The binder covers a largely helical face of a LytTR family DNA-binding domain-containing protein from Lactobacillus delbrueckii. A short strand and neighbouring loops complete the surface, which mixes charged side chains with small hydrophobic ones. The binder is a nanobody, and each chain is numbered sequentially. All structures and binding outcomes here are computational predictions, and none comes from an assay.

Target sequence: MGDQSCIYTADQKVISSEPLKYWEKQLDSALFGRVSRQYIVAYQHISDLKHNQLYLAGLKQPIQLPRRQVKAVEAAWLDYLRFYAQPL

Starting nanobody: QVQLVETGGGLVQAGGSLRLSCAASGSTVSDYSFGWFRQAPGKEREFVATIKRGNGSTYYADSVKGRFTISRDNGKNMVYLQMHSLKPEDTAIYYCAAVEFLGYRSAEGYQYWGQGTQVTVSS

At the start, CDR3 makes most of the contacts, lying against the target's strand at R34 to S36 and its helix from R68 to D79. CDR1 and CDR2 reach the target's K21, E24 and S29. Each trial mutates the parent sequence, meaning the best design so far.

## Trial 1: F101->W and Y104->V

With F101->W and Y104->V in CDR3, predicted affinity rises sharply. W101 lies where phenylalanine did, against the target's R34, V35, S36, R37 and Q69, but offers a broader ring. V104 gives up tyrosine's hydrogen bond to target D79 and contact with A72, settling on A75 and A76. Elsewhere, binder Y59 gains a hydrogen bond to target Y84, and the backbone of binder E100 gains one to Q69. Either mutation could be responsible, and both enter the parent sequence.

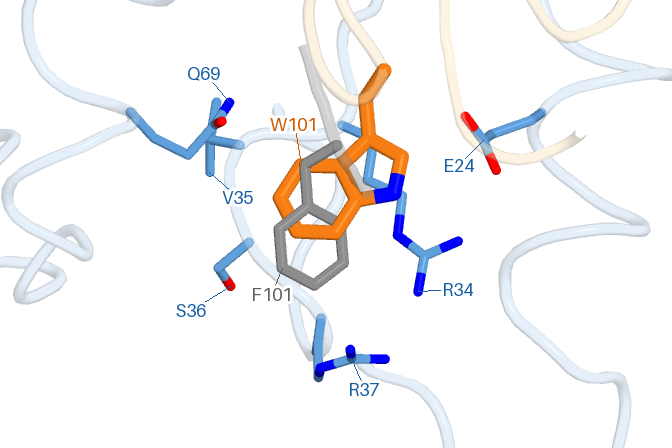
F101->W beside target R34 to R37 and Q69, with the old side chain gray, the new one orange and target residues blue. Only one of the repeated predictions is pictured each time, with dashes for its possible hydrogen bonds; the discussion ignores those that don't recur across predictions.

## Trial 2: G54->Y and L102->F

The variant with G54->Y in CDR2 and L102->F in CDR3 is predicted to bind far worse than the parent sequence. G54 only grazes target K25, while L102 fits against the target's G33, R34, V73 and A76. The variant cannot be placed with confidence, so crowding by either new ring is only a guess. Both are dropped.

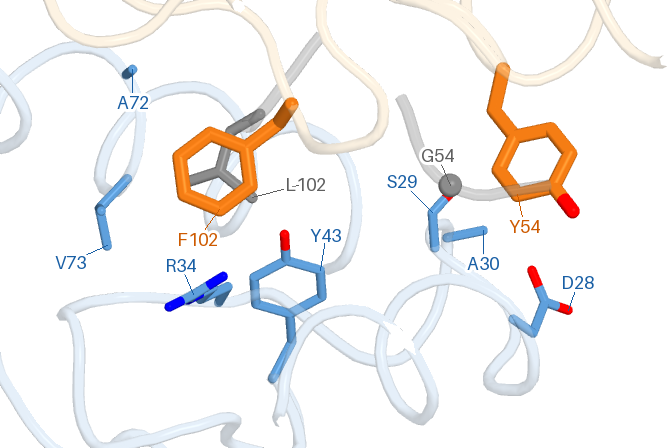
G54->Y and L102->F, with target residues including S29, R34, Y43 and V73.

## Trial 3: Y32->E and N55->G

Y32->E in CDR1 and N55->G in CDR2 together are expected to loosen binding. Position 32 has no steady target contact before or after, and glycine loses only a light touch on the target's K25 and S29. The contacts explain little here, and the parent sequence stands.

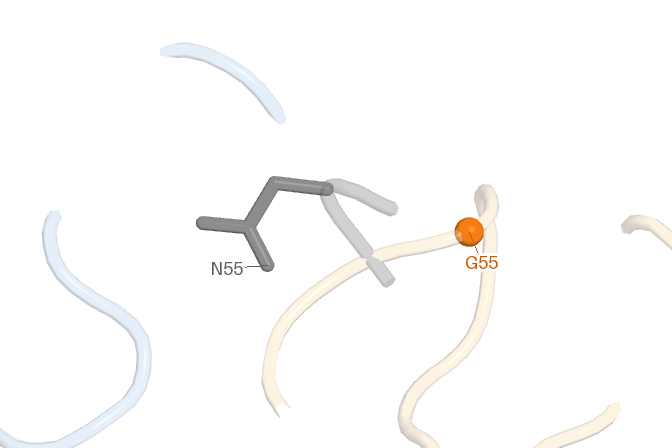
N55->G, with the old binder laid onto the new pose and no target residue close enough to draw.

## Trial 4: V99->S and G109->S

In the presence of V99->S and G109->S, modelled binding is greatly diminished. These CDR3 residues merely brush the target helix, V99 at A72 and G109 at K71, A72 and A75. The variant has no reliable pose. Perhaps the serines disturb the loop's shape, and neither is kept.

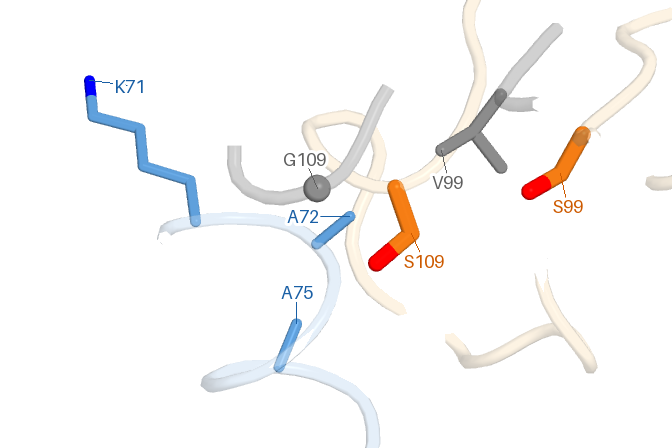
V99->S and G109->S near target K71, A72 and A75.

## Trial 5: K52->R and R105->I

With K52->R in CDR2 and R105->I in CDR3, predicted affinity falls steeply. In the parent sequence, K52 hydrogen-bonds to the backbone of target S29. R105 rests on the target's D79 and F83, hydrogen-bonding to Y84 and, through its own backbone, to D79. Isoleucine lacks that reach and polar tip, but with two mutations and no trustworthy pose the cause stays open. The pair is discarded.

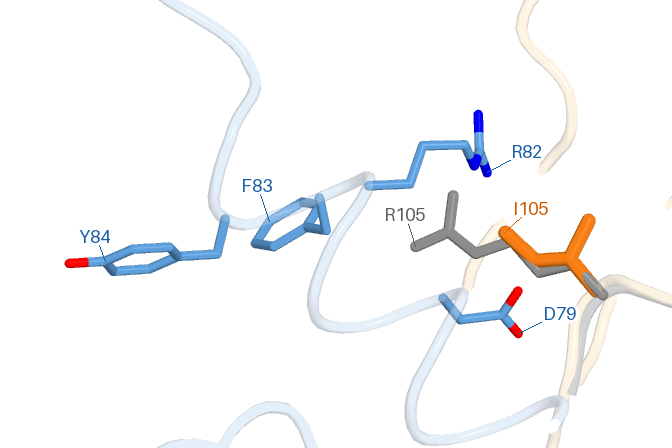
R105->I with target D79, R82, F83 and Y84.

## Trial 6: W101->F and Q111->D

According to the prediction, W101->F with Q111->D binds far worse than the parent sequence. The first shrinks the ring on the target strand. The second replaces a CDR3 glutamine that hydrogen-bonds to target Q69 and the backbone of R68, and aspartate is shorter and has no amide to donate from. No dependable pose emerges, and neither mutation is retained.

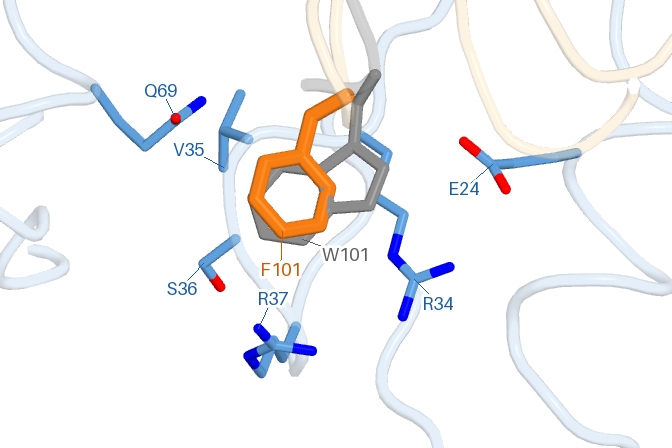
W101->F beside target R34 to R37 and Q69.

## Trial 7: R105->F and G109->T

The combination of R105->F and G109->T is expected to bind much less tightly. Phenylalanine could in principle stack on target F83, but cannot replace arginine's hydrogen bond to Y84. Threonine adds a branched side chain where glycine skims the helix. The variant's placement is too uncertain to test either idea, and the parent sequence remains.

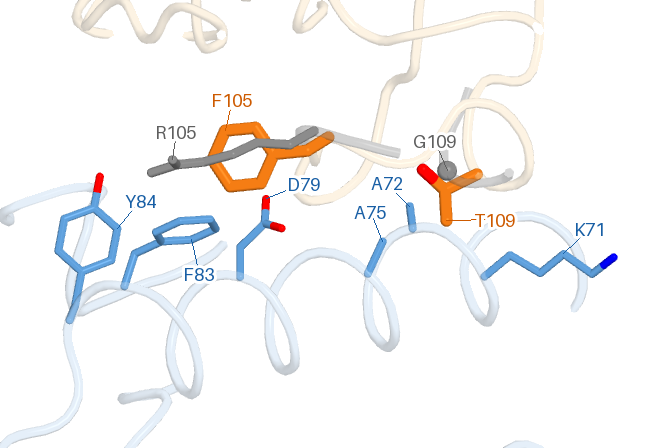
R105->F and G109->T, laid onto the earlier design's pose, with target K71, A75, D79, F83 and Y84.

## Trial 8: S57->L and V104->G

With S57->L in CDR2 and V104->G present, computed binding is much weaker. L57 makes fuller contact with target S29, but G104 no longer covers the target's A75 and A76. Binder E100, R105 and Q111 also lose hydrogen bonds to the helix, which gains at K21 and E24 on the target do not offset. I suspect that glycine loosens CDR3, although the two mutations are not separated. Both are set aside.

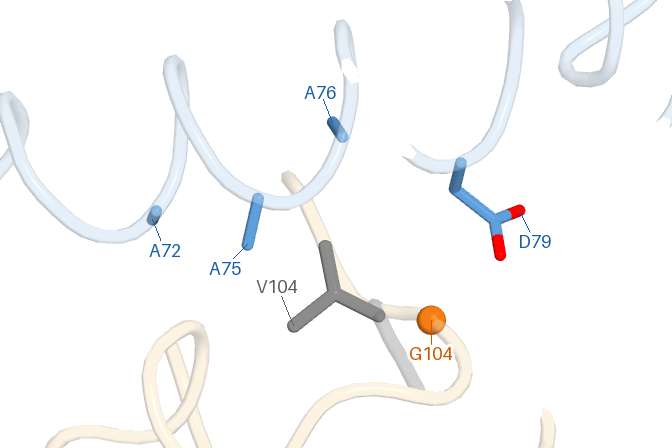
V104->G against target A72, A75, A76 and D79.

## Trial 9: W101->L and Y112->V

With W101->L and Y112->V in CDR3, predicted affinity falls. Leucine still touches the target's R34 and S36 but loses V35, R37 and Q69, and binder Y59 loses its hydrogen bond to Y84. Position 112 has no steady target contact either way, so poorer coverage at 101 is the likelier cause. The parent sequence is unchanged.

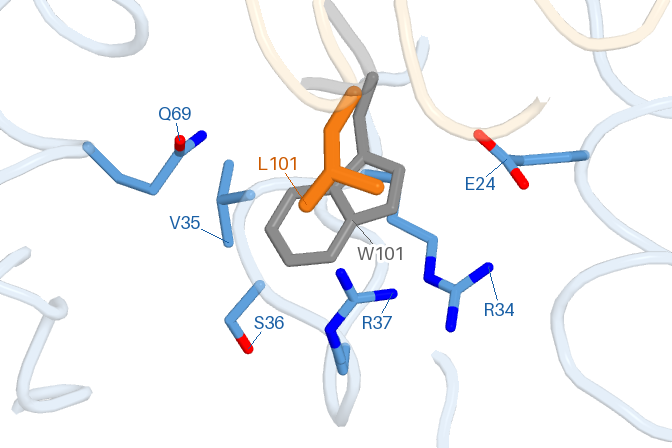
W101->L beside target R34 to R37 and Q69.

## Trial 10: E100->G and E108->R

The variant carrying E100->G and E108->R in CDR3 is predicted to bind worse than the parent sequence. R108 finds a salt bridge with target E74. However, G100 loses the salt bridge with target R68 and the backbone hydrogen bond to Q69, and binder Q111 lets go of both residues too. The new charge pair apparently cannot pay for that network, and neither mutation goes forward.

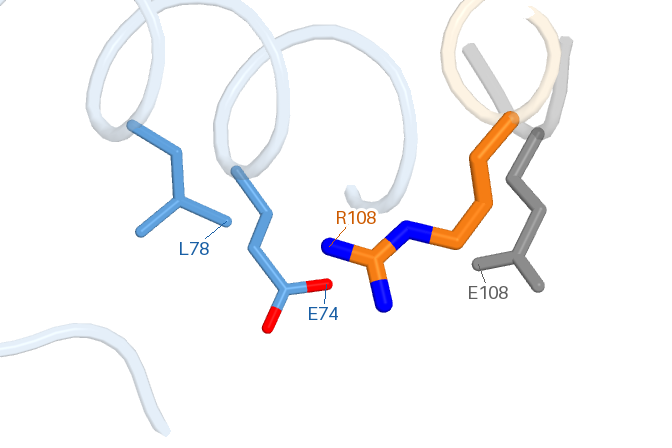
E108->R with target E74 and L78.

## Trial 11: K52->L

Taken alone, K52->L is expected to tighten binding. Leucine gives up the hydrogen bond to the backbone of target S29 and only grazes that residue. Around it, binder N55 settles on target K25, and binder Y59 leaves Y84 to hydrogen-bond with S29. The gain may come from this rearrangement, or from removing a positive charge opposite a surface rich in basic residues. L52 joins the parent sequence.

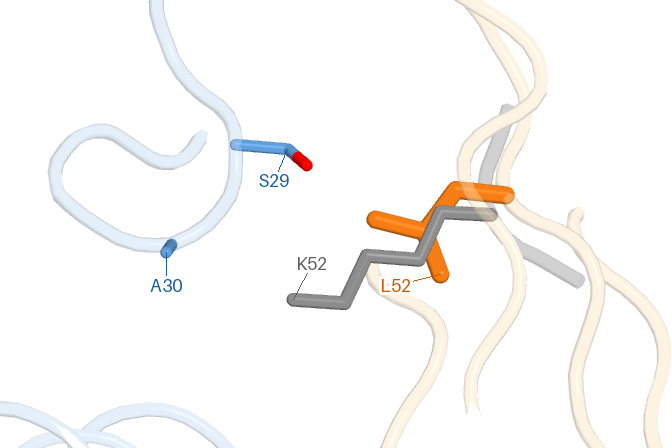
K52->L next to target S29 and A30.

## Trial 12: W101->F

In the presence of W101->F alone, modelled binding is greatly diminished. Phenylalanine keeps the target's R34, S36 and R37 but loses V35 and Q69, while binder N55 and S57 lose their hold on K25 and S29. This isolates the value of tryptophan, whose larger ring seems to span the target's strand and helix. It probably accounts for some of the gain in trial 1, and W101 stays.

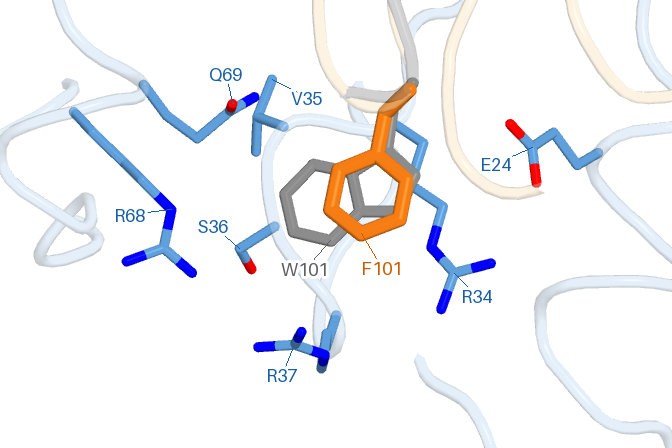
W101->F with target R34 to R37, R68 and Q69.

## Trial 13: L102->M and V104->P

With L102->M and V104->P, predicted affinity stays about where it was. Flexible methionine keeps the target's G33, R34 and V73, loses A72, and reaches V35, Y43 and A76, while binder W101 loses contact with V35. Proline covers target A75 and A76 as valine does. Both sites seem to tolerate these nonpolar substitutes, but the parent sequence keeps L102 and V104.

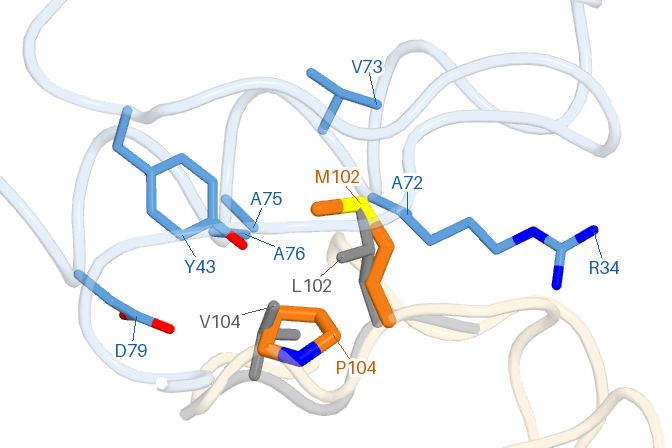
L102->M and V104->P with target R34, Y43, V73, A75 and A76.

## Trial 14: R53->N and Y59->V

The variant with R53->N and Y59->V in CDR2 is predicted to bind better than the parent sequence. R53 forms a salt bridge with target E24 but also sits near the like-charged R34. Asparagine holds E24 by a hydrogen bond, plausibly relieving that repulsion. V59 loses the hydrogen bond to target S29 and lightly touches Y84, and binder D31 regains a salt bridge with target K21. Both mutations are carried forward, with their shares of the gain unresolved.

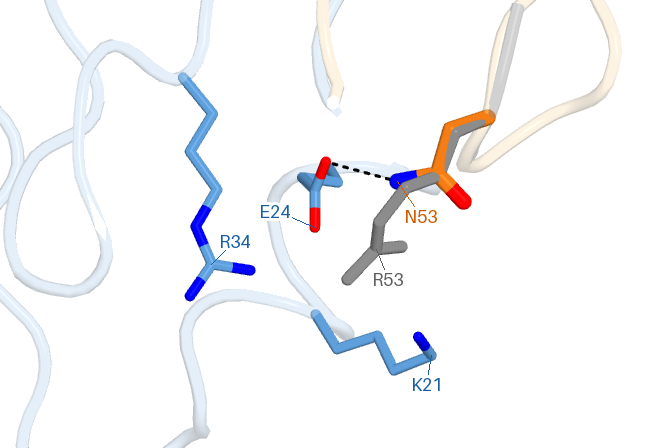
R53->N with target K21, E24 and R34.

## Trial 15: L52->Q and W101->N

Together, L52->Q and W101->N are expected to weaken binding greatly. L52 has only slight contact with target S29, whereas a small polar asparagine could hardly cover the strand as W101 does. No convincing pose is found, so blaming position 101 is an inference from the earlier trials. Both are rejected.

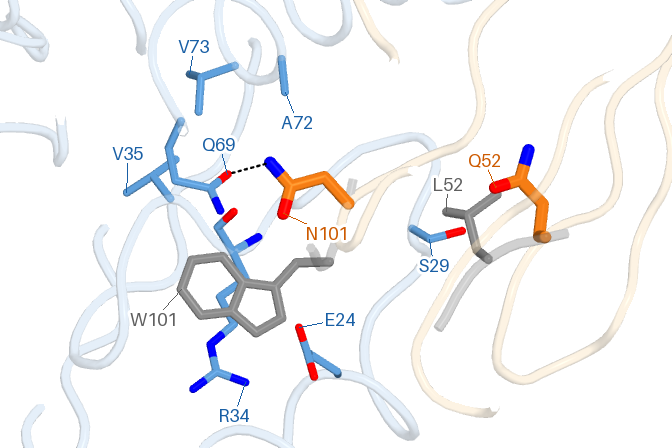
L52->Q and W101->N with target residues including S29, R34, V35 and Q69.

## Trial 16: N55->D and L102->Y

With N55->D and L102->Y present, computed binding is much reduced. Aspartate might seem a good partner for target K25, on which N55 rests. Tyrosine, though, puts a rigid ring where leucine fits among the target's G33, R34, A72 and V73. That echoes trial 2, but again there is a second mutation and no reliable pose. Neither is adopted.

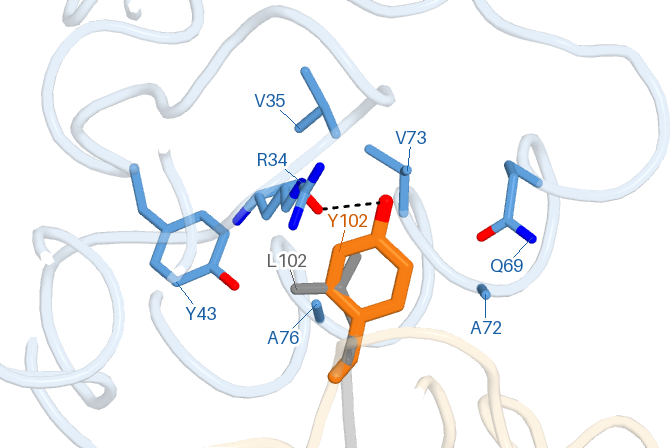
L102->Y with target R34, V35, Y43, A72 and V73.

## What this target wants

The best design is that of trial 14, carrying K52->L, R53->N, Y59->V, F101->W and Y104->V. It has a confidently modelled interface and is predicted to bind far better than the starting nanobody.

Final sequence: QVQLVETGGGLVQAGGSLRLSCAASGSTVSDYSFGWFRQAPGKEREFVATILNGNGSTVYADSVKGRFTISRDNGKNMVYLQMHSLKPEDTAIYYCAAVEWLGVRSAEGYQYWGQGTQVTVSS

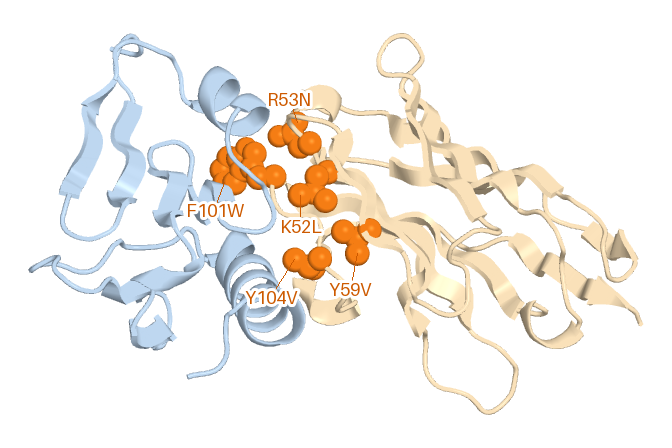
The final complex, with the target pale blue, the binder pale orange and the side chains that differ from the start as orange spheres.

The predictions favor an interface carried by CDR3. The firmest preference is tryptophan at binder position 101, spanning the target's R34 to R37 and Q69. They also favor a nonpolar, non-aromatic side chain at 102, between the target's strand and V73, and a compact hydrophobic one at 104, over A75 and A76. Around this core, the best design keeps E100 and Q111 on the target's R68 and Q69, and R105 on D79, F83 and Y84.

In CDR2, the predictions lean toward less positive charge, with leucine at 52 and asparagine at 53, the latter tested only alongside V59. Binder D31, N55 and S57 complete this edge against the target's K21, K25 and S29.

Above all, the predictions argue against a smaller side chain at 101. On the weaker evidence of paired mutations, they also disfavor aromatic rings at 102, glycine at 100 or 104, hydrophobic replacements for R105, and added bulk at G109.